# Side-chain swaps in an antibody Fv against a Bacteroidota lipoprotein

The binder, an antibody Fv, covers a mixed surface on a lipoprotein from Bacteroidota: a patch of leucines and aromatic rings, an acidic loop beside it, and a second loop carrying isoleucine and phenylalanine. Every structure and outcome here reflects a computational prediction of the interface, not a laboratory measurement.

Target sequence, possibly one domain of the protein: MNNINKTIMFFLSFVLFSCNENLSLNEKDVIKYDYLKPFLISNKTDFEGKHNIDTEDFEFSYEVVNTKRVLNEIDEKAKRESWHKRNLNTNTISYSKEIEIFKSELSLVVVNIKILENDNRIYFEIK

Starting Fv: VH: QVQLKESGPGLVAPSQSLSITCTVSGLSILFVSFNWVRQPPGKGLEWLGMIVRVGITVYNSTLKSRLSISKDNSKSQIFLKMNSLQTIDDARYYCVRLIMSEPKHSYWGQGTLVTVSA VL: QAVVTQESALTTSPGETVTLTCRSSTGAVAETNKANWVQEKPDHLFTGLIGATSNRFPGVPARFSGSLIGDKAALTITGAQTEDEAIYFCALRINKLVVFGGGTKLTVL

Predicted structure:
């Protein structure tokens, strides 16, 4: 599969947002979620994000100098915060955690991480 | 049990500002979005705007210049401010969990009546 | 500004099937408009019925169904009951905004 086909499959498989359903998302909007802090590393640039106004899902991405090192840092922090990791494929890692949102009620939060070949940008989908 | 309860001033003088507080119980406002809707006496529903779970707001385009929606996650409260009220703003104001996607529970508050008069 | 149009009033009888429609001034109603149906009963009692065109909310009776018919969103009540006498609003996502229709007063005689 060439780079164009990988890019098309990435956008189709991650989240299919129509233009009228997306809101621009800044890092300030995400950082107030303490449980997401493992995924918001300090040495990052060019944060971009989108929020789907109907599904409550949102996504963000940022650039890093060394993707392998940052992914290891994320993994160490997520493990310390009791996130459960699954490798879905060579380009996709899934983290999940149950968080109590109401008396005796748990909500499963899922963070999917995707990396494209020859790309210094890490992509996150929050479900 | 989820409850949405609006608390507002009841009576507002012309040209003054309206502030309504929606207190949410049984559901964390950190994870979900909320809408403000009003119903003028004897008329249909008008969507005022919404606040998504991360705090970004979207407003009715004709009212945008007079509206401000905000929230305080720690208090489980959502706020509506509206400036420069006139008698055309007479309505029952509702805080709503309006579901436009996925099969989830939709919730409506009982609403709070606001009357603009001298 | 987009306008969402509904029948102003409809009359049906217990046991009959009735369909309410919801039209957009911006074009054919599609799945991307996320048609939503809300019931209003006396003393300002609002109940969500349908979201995302056809998804019945938990606790809503099975006689209520949502669909797209031609260019419109539709709410169908199969076997109407006297307690279904109410005002029914549709709401559409149009761009980033939510637009309510004018509401349909359903009378069940």
């Amino acid at each position: 599969m060439n780079n164009i086909n990988k890019t098309i499959m990435f956008f189709l498989s991650f989240v299919l947002f129509s233009c009228n359903e997306n809101l621009s998302l800044n890092e300030k909007d995400v950082i107030k979620y303490d449980y997401l802090k493992p995924f918001l590393i300090s040495n990052k640039t060019d944060f971009e994000g989108k929020h789907n106004i109907d599904t409550e899902d949102f996504e963000f991405s940022y650039e890093v100098v060394n993707t392998k090192r940052v992914l290891n840092e994320i993994d160490e922090k997520a493990k310390r915060e009791s996130w459960h990791k699954r490798n879905l494929n060579t380009n996709t890692i899934s983290y999940s955690k149950e968080i109590e949102i109401f008396k005796s009620e748990l909500s499963l939060v899922v963070v999917n991480i995707k990396i494209l070949e020859n790309d210094n940008r890490i992509y996150f989908e929050i479900k | 049990q989820v409850q949405l309860k609006e608390s507002g001033p009841g009576l507002v003088a012309p040209s003054q500002s309206l502030s309504i507080t929606c207190t949410v119980s049984g559901l964390s406002i950190l994870f979900v979005s909320f809408n403000w809707v009003r119903q003028p006496p004897g008329k249909g529903l008008e969507w005022l705007g919404m606040i998504v779970r991360v705090g970004i707001t979207v407003y009715n385009s004709t009212l945008k210049s007079r509206l401000s929606i905000s929230k305080d996650n720690s208090k489980s409260q959502i706020f509506l401010k509206m400036n420069s009220l006139q008698t055309i703003d007479d309505a029952r104001y509702y805080c709503v969990r309006l579901i436009m996607s996925e099969p989830k529970h939709s919730y409506w508050g009982q609403g709070t009546l606001v009357t603009v008069s001298a | 500004q987009a306008v969402v149009t509904q029948e102003s009033a409809l009359t049906t009888s217990p046991g009959e099937t009735v369909t309410l429609t919801c039209r957009s001034s911006t074009g054919a109603v599609a799945e991307t408009n996320k048609a939503n149906w809300v019931q209003e009963k006396p003393d300002h009692l609002f109940t969500g019925l349908i979201g995302a065109t056809s998804n019945r909310f938990p606790g809503v009776p099975a006689r209520f169904s949502g669909s797209l018919i031609g260019d419109k969103a539709a709410l169908t009540i199969t076997g109407a009951q006297t307690e279904d006498e109410a005002i029914y609003f549709c709401a559409l996502r149009i761009n980033k905004l939510v637009v309510f229709g004018g509401g349909t007063k359903l009378t069940v005689l």

Residues are numbered sequentially along each chain, not by an antibody scheme. Each variant is compared with the reference, the best design up to that point.

## 1. Heavy-chain L30K

For this binder, heavy-chain L30K is predicted to help binding. In CDR-H1, lysine keeps leucine's packing and backbone hydrogen bond with target Y33, and its amine adds a hydrogen bond to the backbone of target K32. Nearby, heavy-chain V2 and L27 meet target F102, and heavy-chain G26 pairs with the backbone of target K103. The new polar anchor may seat the whole loop better. This variant becomes the reference.

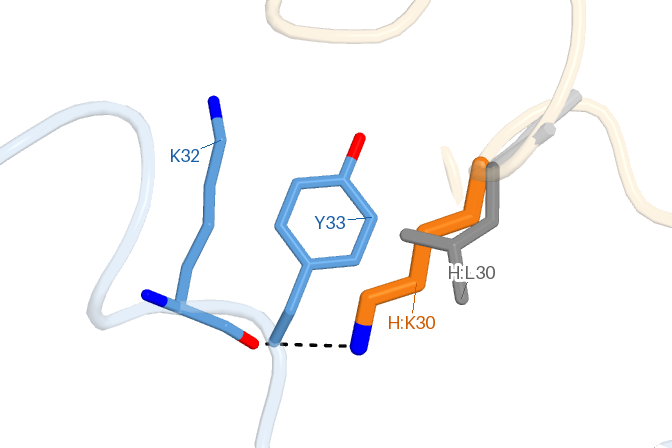
Heavy-chain L30K beside target K32 and Y33, with the old side chain gray, the new one orange and target residues blue. The close-ups each come from a single predicted structure, whose polar contacts are dashed; the discussion ignores those that don't recur across predictions.

## 2. Heavy-chain K30I

Swapping in heavy-chain K30I is expected to leave a far weaker binder. Isoleucine still rests against target Y33, but both hydrogen bonds vanish, as do the neighboring contacts with target F102 and K103. Leucine supports the backbone bond to Y33, so isoleucine's branching close to the main chain may be an added problem. Lysine stays.

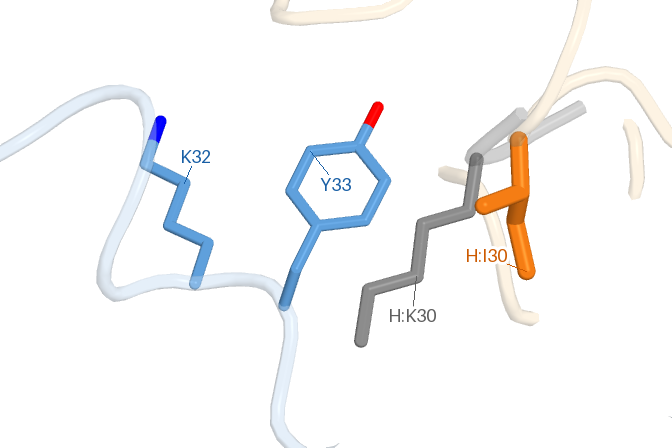
Heavy-chain K30I with target K32 and Y33.

## 3. Light-chain N33Q

With light-chain N33Q, the modelled hold on the target is essentially unchanged. Neither amide makes a steady target contact from this CDR-L1 position, which probably explains why the extra length matters little. The swap is not kept.

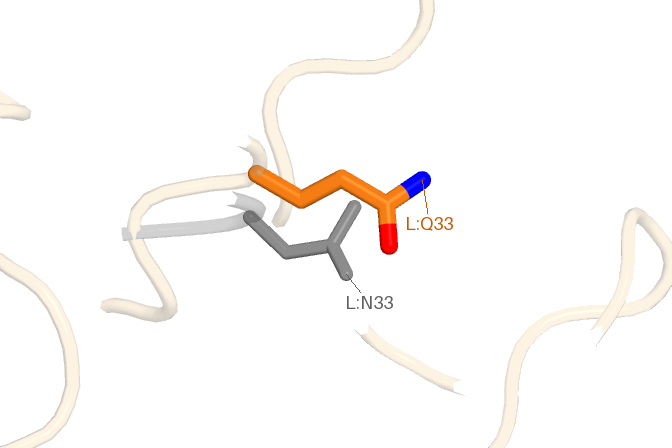
Light-chain N33Q, with no target residue near enough to draw.

## 4. Heavy-chain R97K

The heavy-chain R97K variant is predicted to bind about as well as the reference. Both residues form a salt bridge from CDR-H3 to target E56, suggesting that either positive group serves. The reference retains arginine.

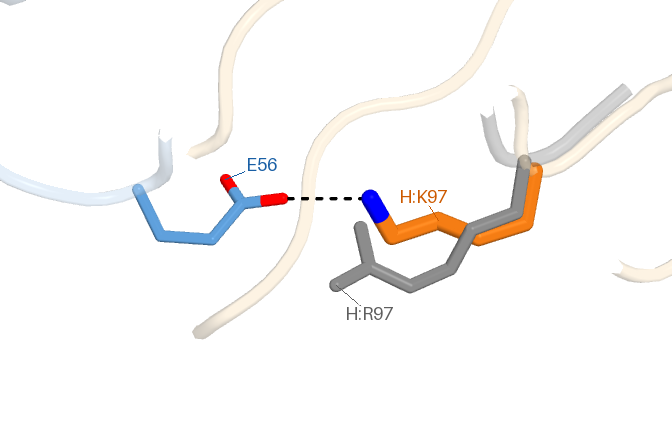
Heavy-chain R97K with target E56.

## 5. Light-chain T32G

Adding light-chain T32G is expected to make binding no different. This CDR-L1 threonine has no lasting target contact in the reference, and glycine makes none either. Threonine remains.

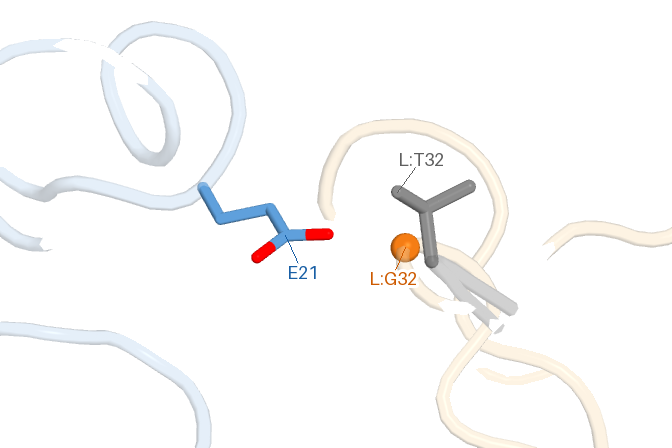
Light-chain T32G near target E21.

## 6. Heavy-chain I56S

Under heavy-chain I56S, computed binding is largely unaffected. Isoleucine in CDR-H2 lies against target L23 and L25, whereas serine only grazes L23. Heavy-chain V54 also loses its backbone hydrogen bond to target K32, but heavy-chain V52 gains packing with target I53, perhaps in compensation. The reference is unchanged.

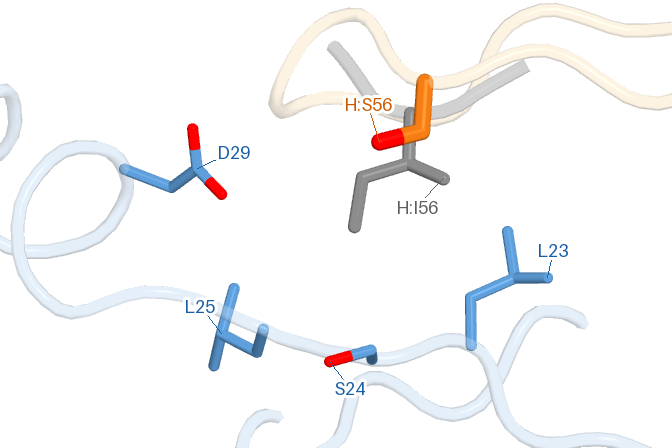
Heavy-chain I56S with target L23, S24, L25 and D29.

## 7. Heavy-chain L27I, S33A and R53T with light-chain K96R

For this binder, heavy-chain L27I, S33A and R53T together with light-chain K96R are predicted to hinder binding severely. Heavy-chain A33 lacks the hydroxyl that bonds to target E56, although its backbone bond survives. The short heavy-chain T53 keeps its backbone bond to target Y33 but no longer reaches target F58 or the E56 backbone, and neighboring heavy-chain V54 leaves target L25 and H51.

Heavy-chain I27 preserves contact with target F102, while light-chain R96 trades packing on target I53 for a hydrogen bond to the backbone of target N22. The losses around heavy-chain 33 and 53 are plausible causes, but no swap is isolated. None is carried forward.

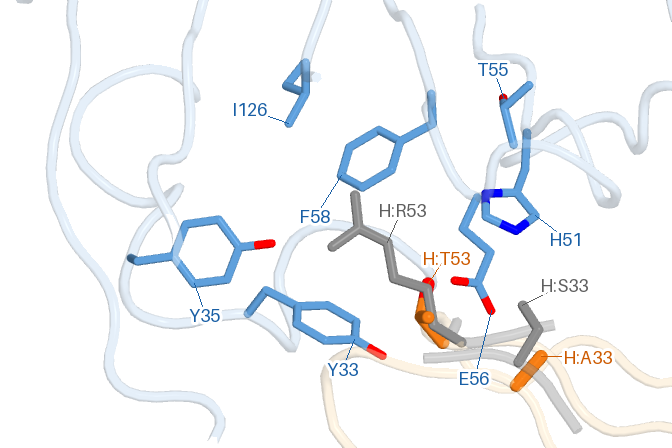
Heavy-chain R53T and S33A among target residues including Y33, H51, E56 and F58.

## 8. Heavy-chain I99V

Swapping in heavy-chain I99V is expected to leave an about equally good binder. The CDR-H3 isoleucine only brushes target E56, and the shorter valine has no steady contact. New packing between heavy-chain L27 and target I101, and a backbone bond from heavy-chain V54 to target Y33, bring no clear benefit. Isoleucine stays.

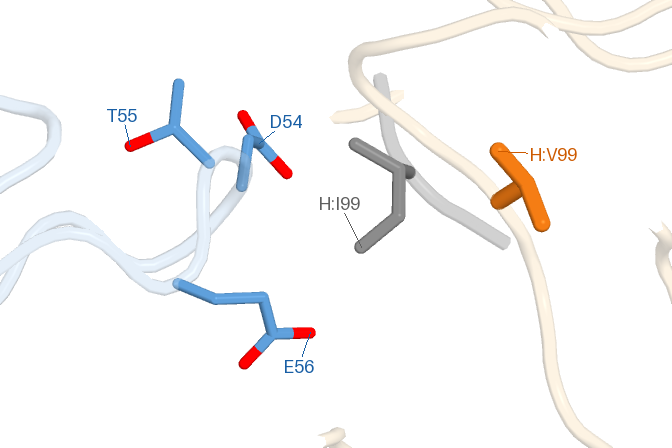
Heavy-chain I99V near target D54, T55 and E56.

## 9. Heavy-chain S101T

With heavy-chain S101T, the predicted hold on the target stays much the same. Threonine retains this CDR-H3 position's packing against target D54 and adds a hydrogen bond to its backbone. Such a bond may do little more than replace one to water. The swap is not adopted.

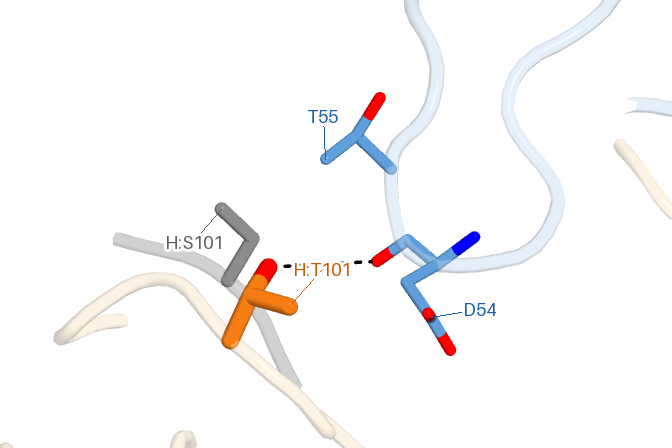
Heavy-chain S101T with target D54 and T55.

## 10. Heavy-chain L27T, K30R, S33P and R53Q

The variant with heavy-chain L27T, K30R, S33P and R53Q is predicted to bind worse. In CDR-H1, T27 only skims target F102 and E105, R30 leaves target K32 and Y33 for Y35, and P33, lacking both a hydroxyl and a backbone NH, touches target E56 without hydrogen bonding. Heavy-chain Q53 bonds to target Y33 and E56 but loses F58.

Heavy-chain V2 and G26 also release target F102 and K103. A displaced CDR-H1 may outweigh the scattered gains, such as light-chain K34 meeting target D54, though no single swap can be blamed. All four are dropped.

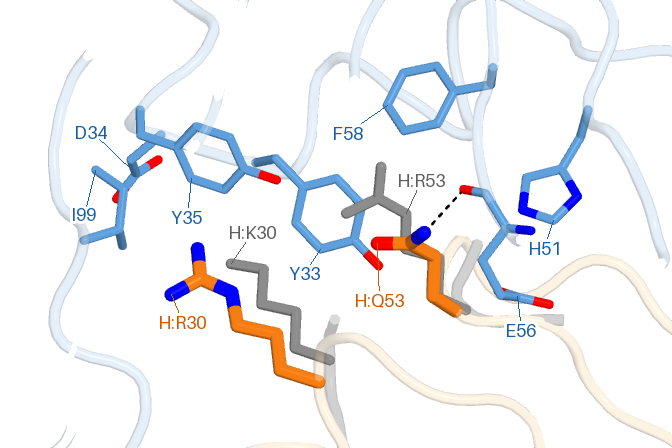
Heavy-chain R53Q and K30R with target residues including Y33, Y35, E56 and F58.

## 11. Heavy-chain R53F

Adding heavy-chain R53F is expected to make binding weaker. The ring packs against target Y33, H51, E56 and F58, but cannot supply arginine's hydrogen bond to the E56 backbone. Heavy-chain S33 loses its side-chain bond to target E56, and heavy-chain V54 loses target L25 and H51. A rigid, nonpolar ring seems to disturb its neighbors at this partly polar site. Arginine stays.

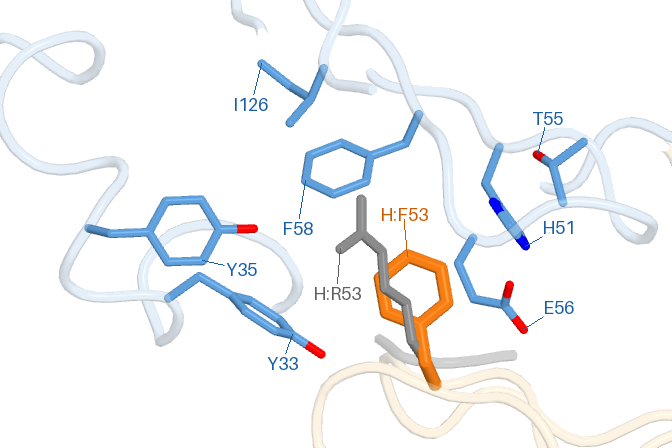
Heavy-chain R53F with target residues including Y33, H51, E56 and F58.

## 12. Heavy-chain V54F

Under heavy-chain V54F, predicted binding is better. Phenylalanine in CDR-H2 meets the same target residues as valine (L25, D29, Y33, H51 and F58) and probably fills this ring-lined pocket more completely, although the backbone bond to target K32 disappears. Heavy-chain R53 shifts from target E56 and F58 toward Y33, and heavy-chain V52 replaces light-chain K96 against target I53. This variant becomes the reference.

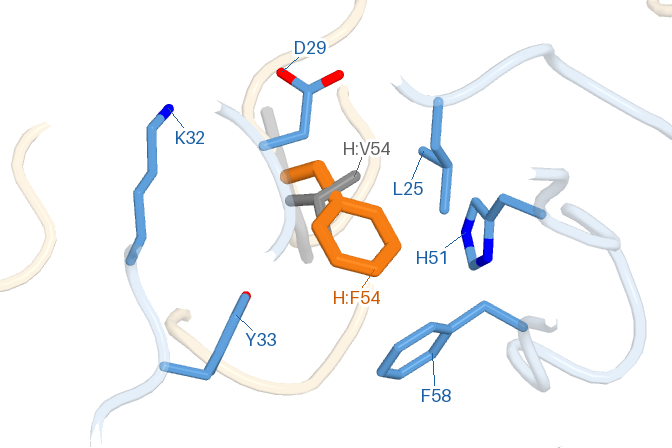
Heavy-chain V54F with target L25, D29, K32, Y33, H51 and F58.

## 13. Light-chain N33Q

For this binder, which now carries heavy-chain F54, light-chain N33Q is computed to be binding-neutral. Asparagine and glutamine each make only glancing contact with target N20, so the longer amide appears to add nothing. Asparagine remains.

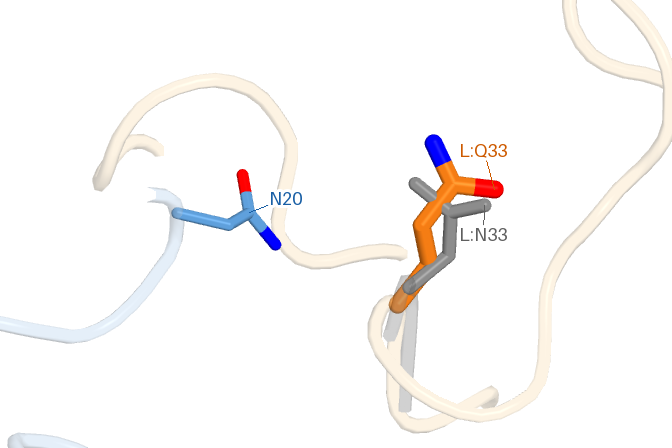
Light-chain N33Q near target N20.

## 14. Heavy-chain F31Y, S101V, E102P and H105Y

Swapping in heavy-chain F31Y, S101V, E102P and H105Y is predicted to leave a stronger binder. Heavy-chain Y31 keeps the ring contacts with target Y33, Y35 and I101 and extends to I99. In CDR-H3, V101 still lies against target D54 but gives up serine's hydrogen bond, while positions 102 and 105 have no steady target contact before or after.

Heavy-chain L27 and S28 gain packing with target I101, and heavy-chain K104 bonds to the backbone of target T55, while CDR-H2 sheds some contact with target H51 and I53. Replacing glutamate with proline could also stiffen CDR-H3 and ease repulsion from the acidic target loop, but the contributions cannot be separated. All four swaps enter the reference.

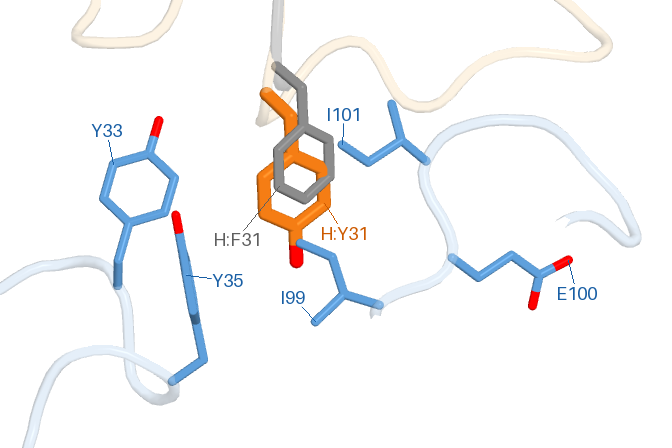
Heavy-chain F31Y with target Y33, Y35, I99, E100 and I101.

## 15. Light-chain I94V

With light-chain I94V, the modelled hold on the target is about the same. CDR-L3 loses a faint touch on target N20, and light-chain K96 loses its hydrogen bond to the backbone of target C19, suggesting that both are dispensable. Isoleucine stays.

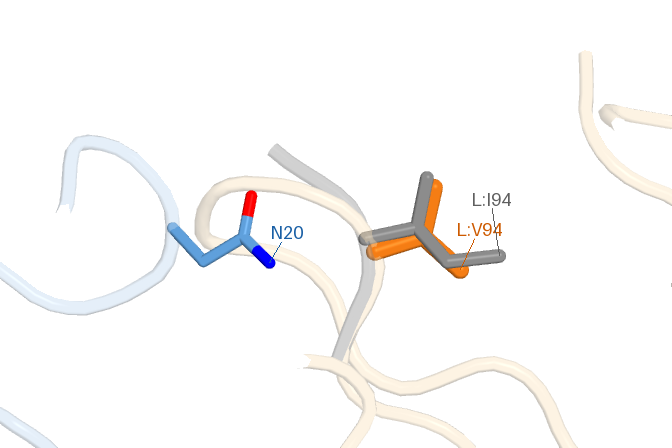
Light-chain I94V near target N20.

## 16. Heavy-chain Y31L

The heavy-chain Y31L variant is predicted to bind worse. Leucine retains target I101 but loses Y33, Y35 and I99. Heavy-chain V2, G26 and L27 also lose contacts with target F102, K103 and I101, respectively. A broad aromatic ring seems to bridge these two parts of the surface in a way leucine cannot. Tyrosine stays.

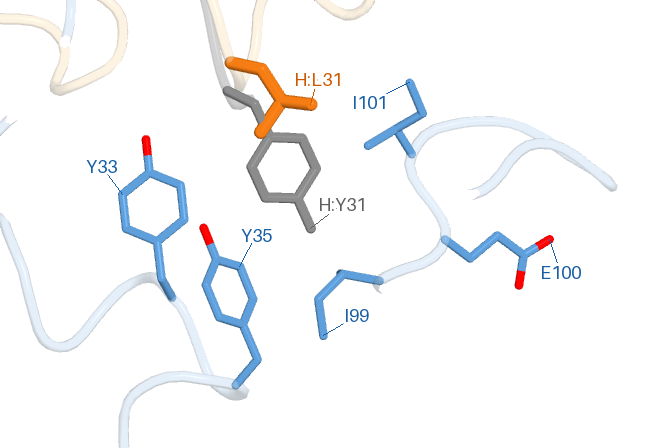
Heavy-chain Y31L with target Y33, Y35, I99, E100 and I101.

## The final design

Variant 14 is the best overall and is predicted to bind far better than the starting Fv. It carries heavy-chain L30K, F31Y, V54F, S101V, E102P and H105Y, with the light chain unchanged.

Final Fv: VH: QVQLKESGPGLVAPSQSLSITCTVSGLSIKYVSFNWVRQPPGKGLEWLGMIVRFGITVYNSTLKSRLSISKDNSKSQIFLKMNSLQTIDDARYYCVRLIMVPPKYSYWGQGTLVTVSA VL: QAVVTQESALTTSPGETVTLTCRSSTGAVAETNKANWVQEKPDHLFTGLIGATSNRFPGVPARFSGSLIGDKAALTITGAQTEDEAIYFCALRINKLVVFGGGTKLTVL

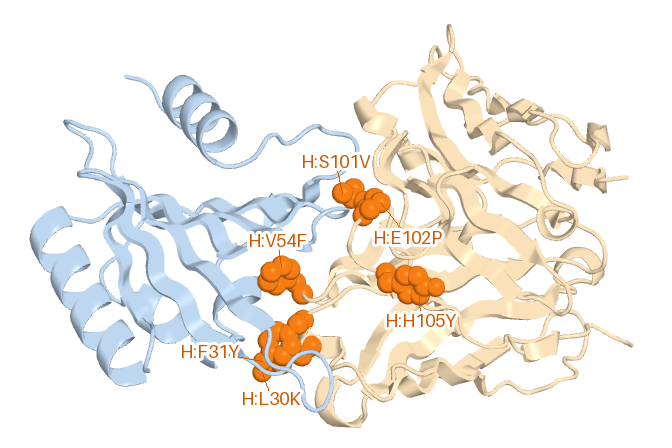
The final complex, with the target pale blue, the binder pale orange and side chains that differ from the start as orange spheres.

## What the target wants from a binder

The predictions favor aromatic rings at two heavy-chain positions: 31, spanning target Y33, Y35, I99 and I101, and 54, in the pocket around target L25, Y33, H51 and F58. Beside each ring they favor a long, basic side chain in contact with target Y33: lysine at heavy-chain 30 and arginine at heavy-chain 53.

At the acidic loop, the best design meets target E56 with heavy-chain S33, R97 and K104, and target D54 with light-chain R93. Lysine serves about as well at heavy-chain 97, while the value of S33 is inferred only from combined swaps. Heavy-chain 56, 99 and 101 and light-chain 32, 33 and 94 tolerate the changes tried.

The predictions argue against isoleucine at heavy-chain 30, leucine at 31 and phenylalanine at 53, and against combinations that remove both the serine at 33 and the arginine at 53.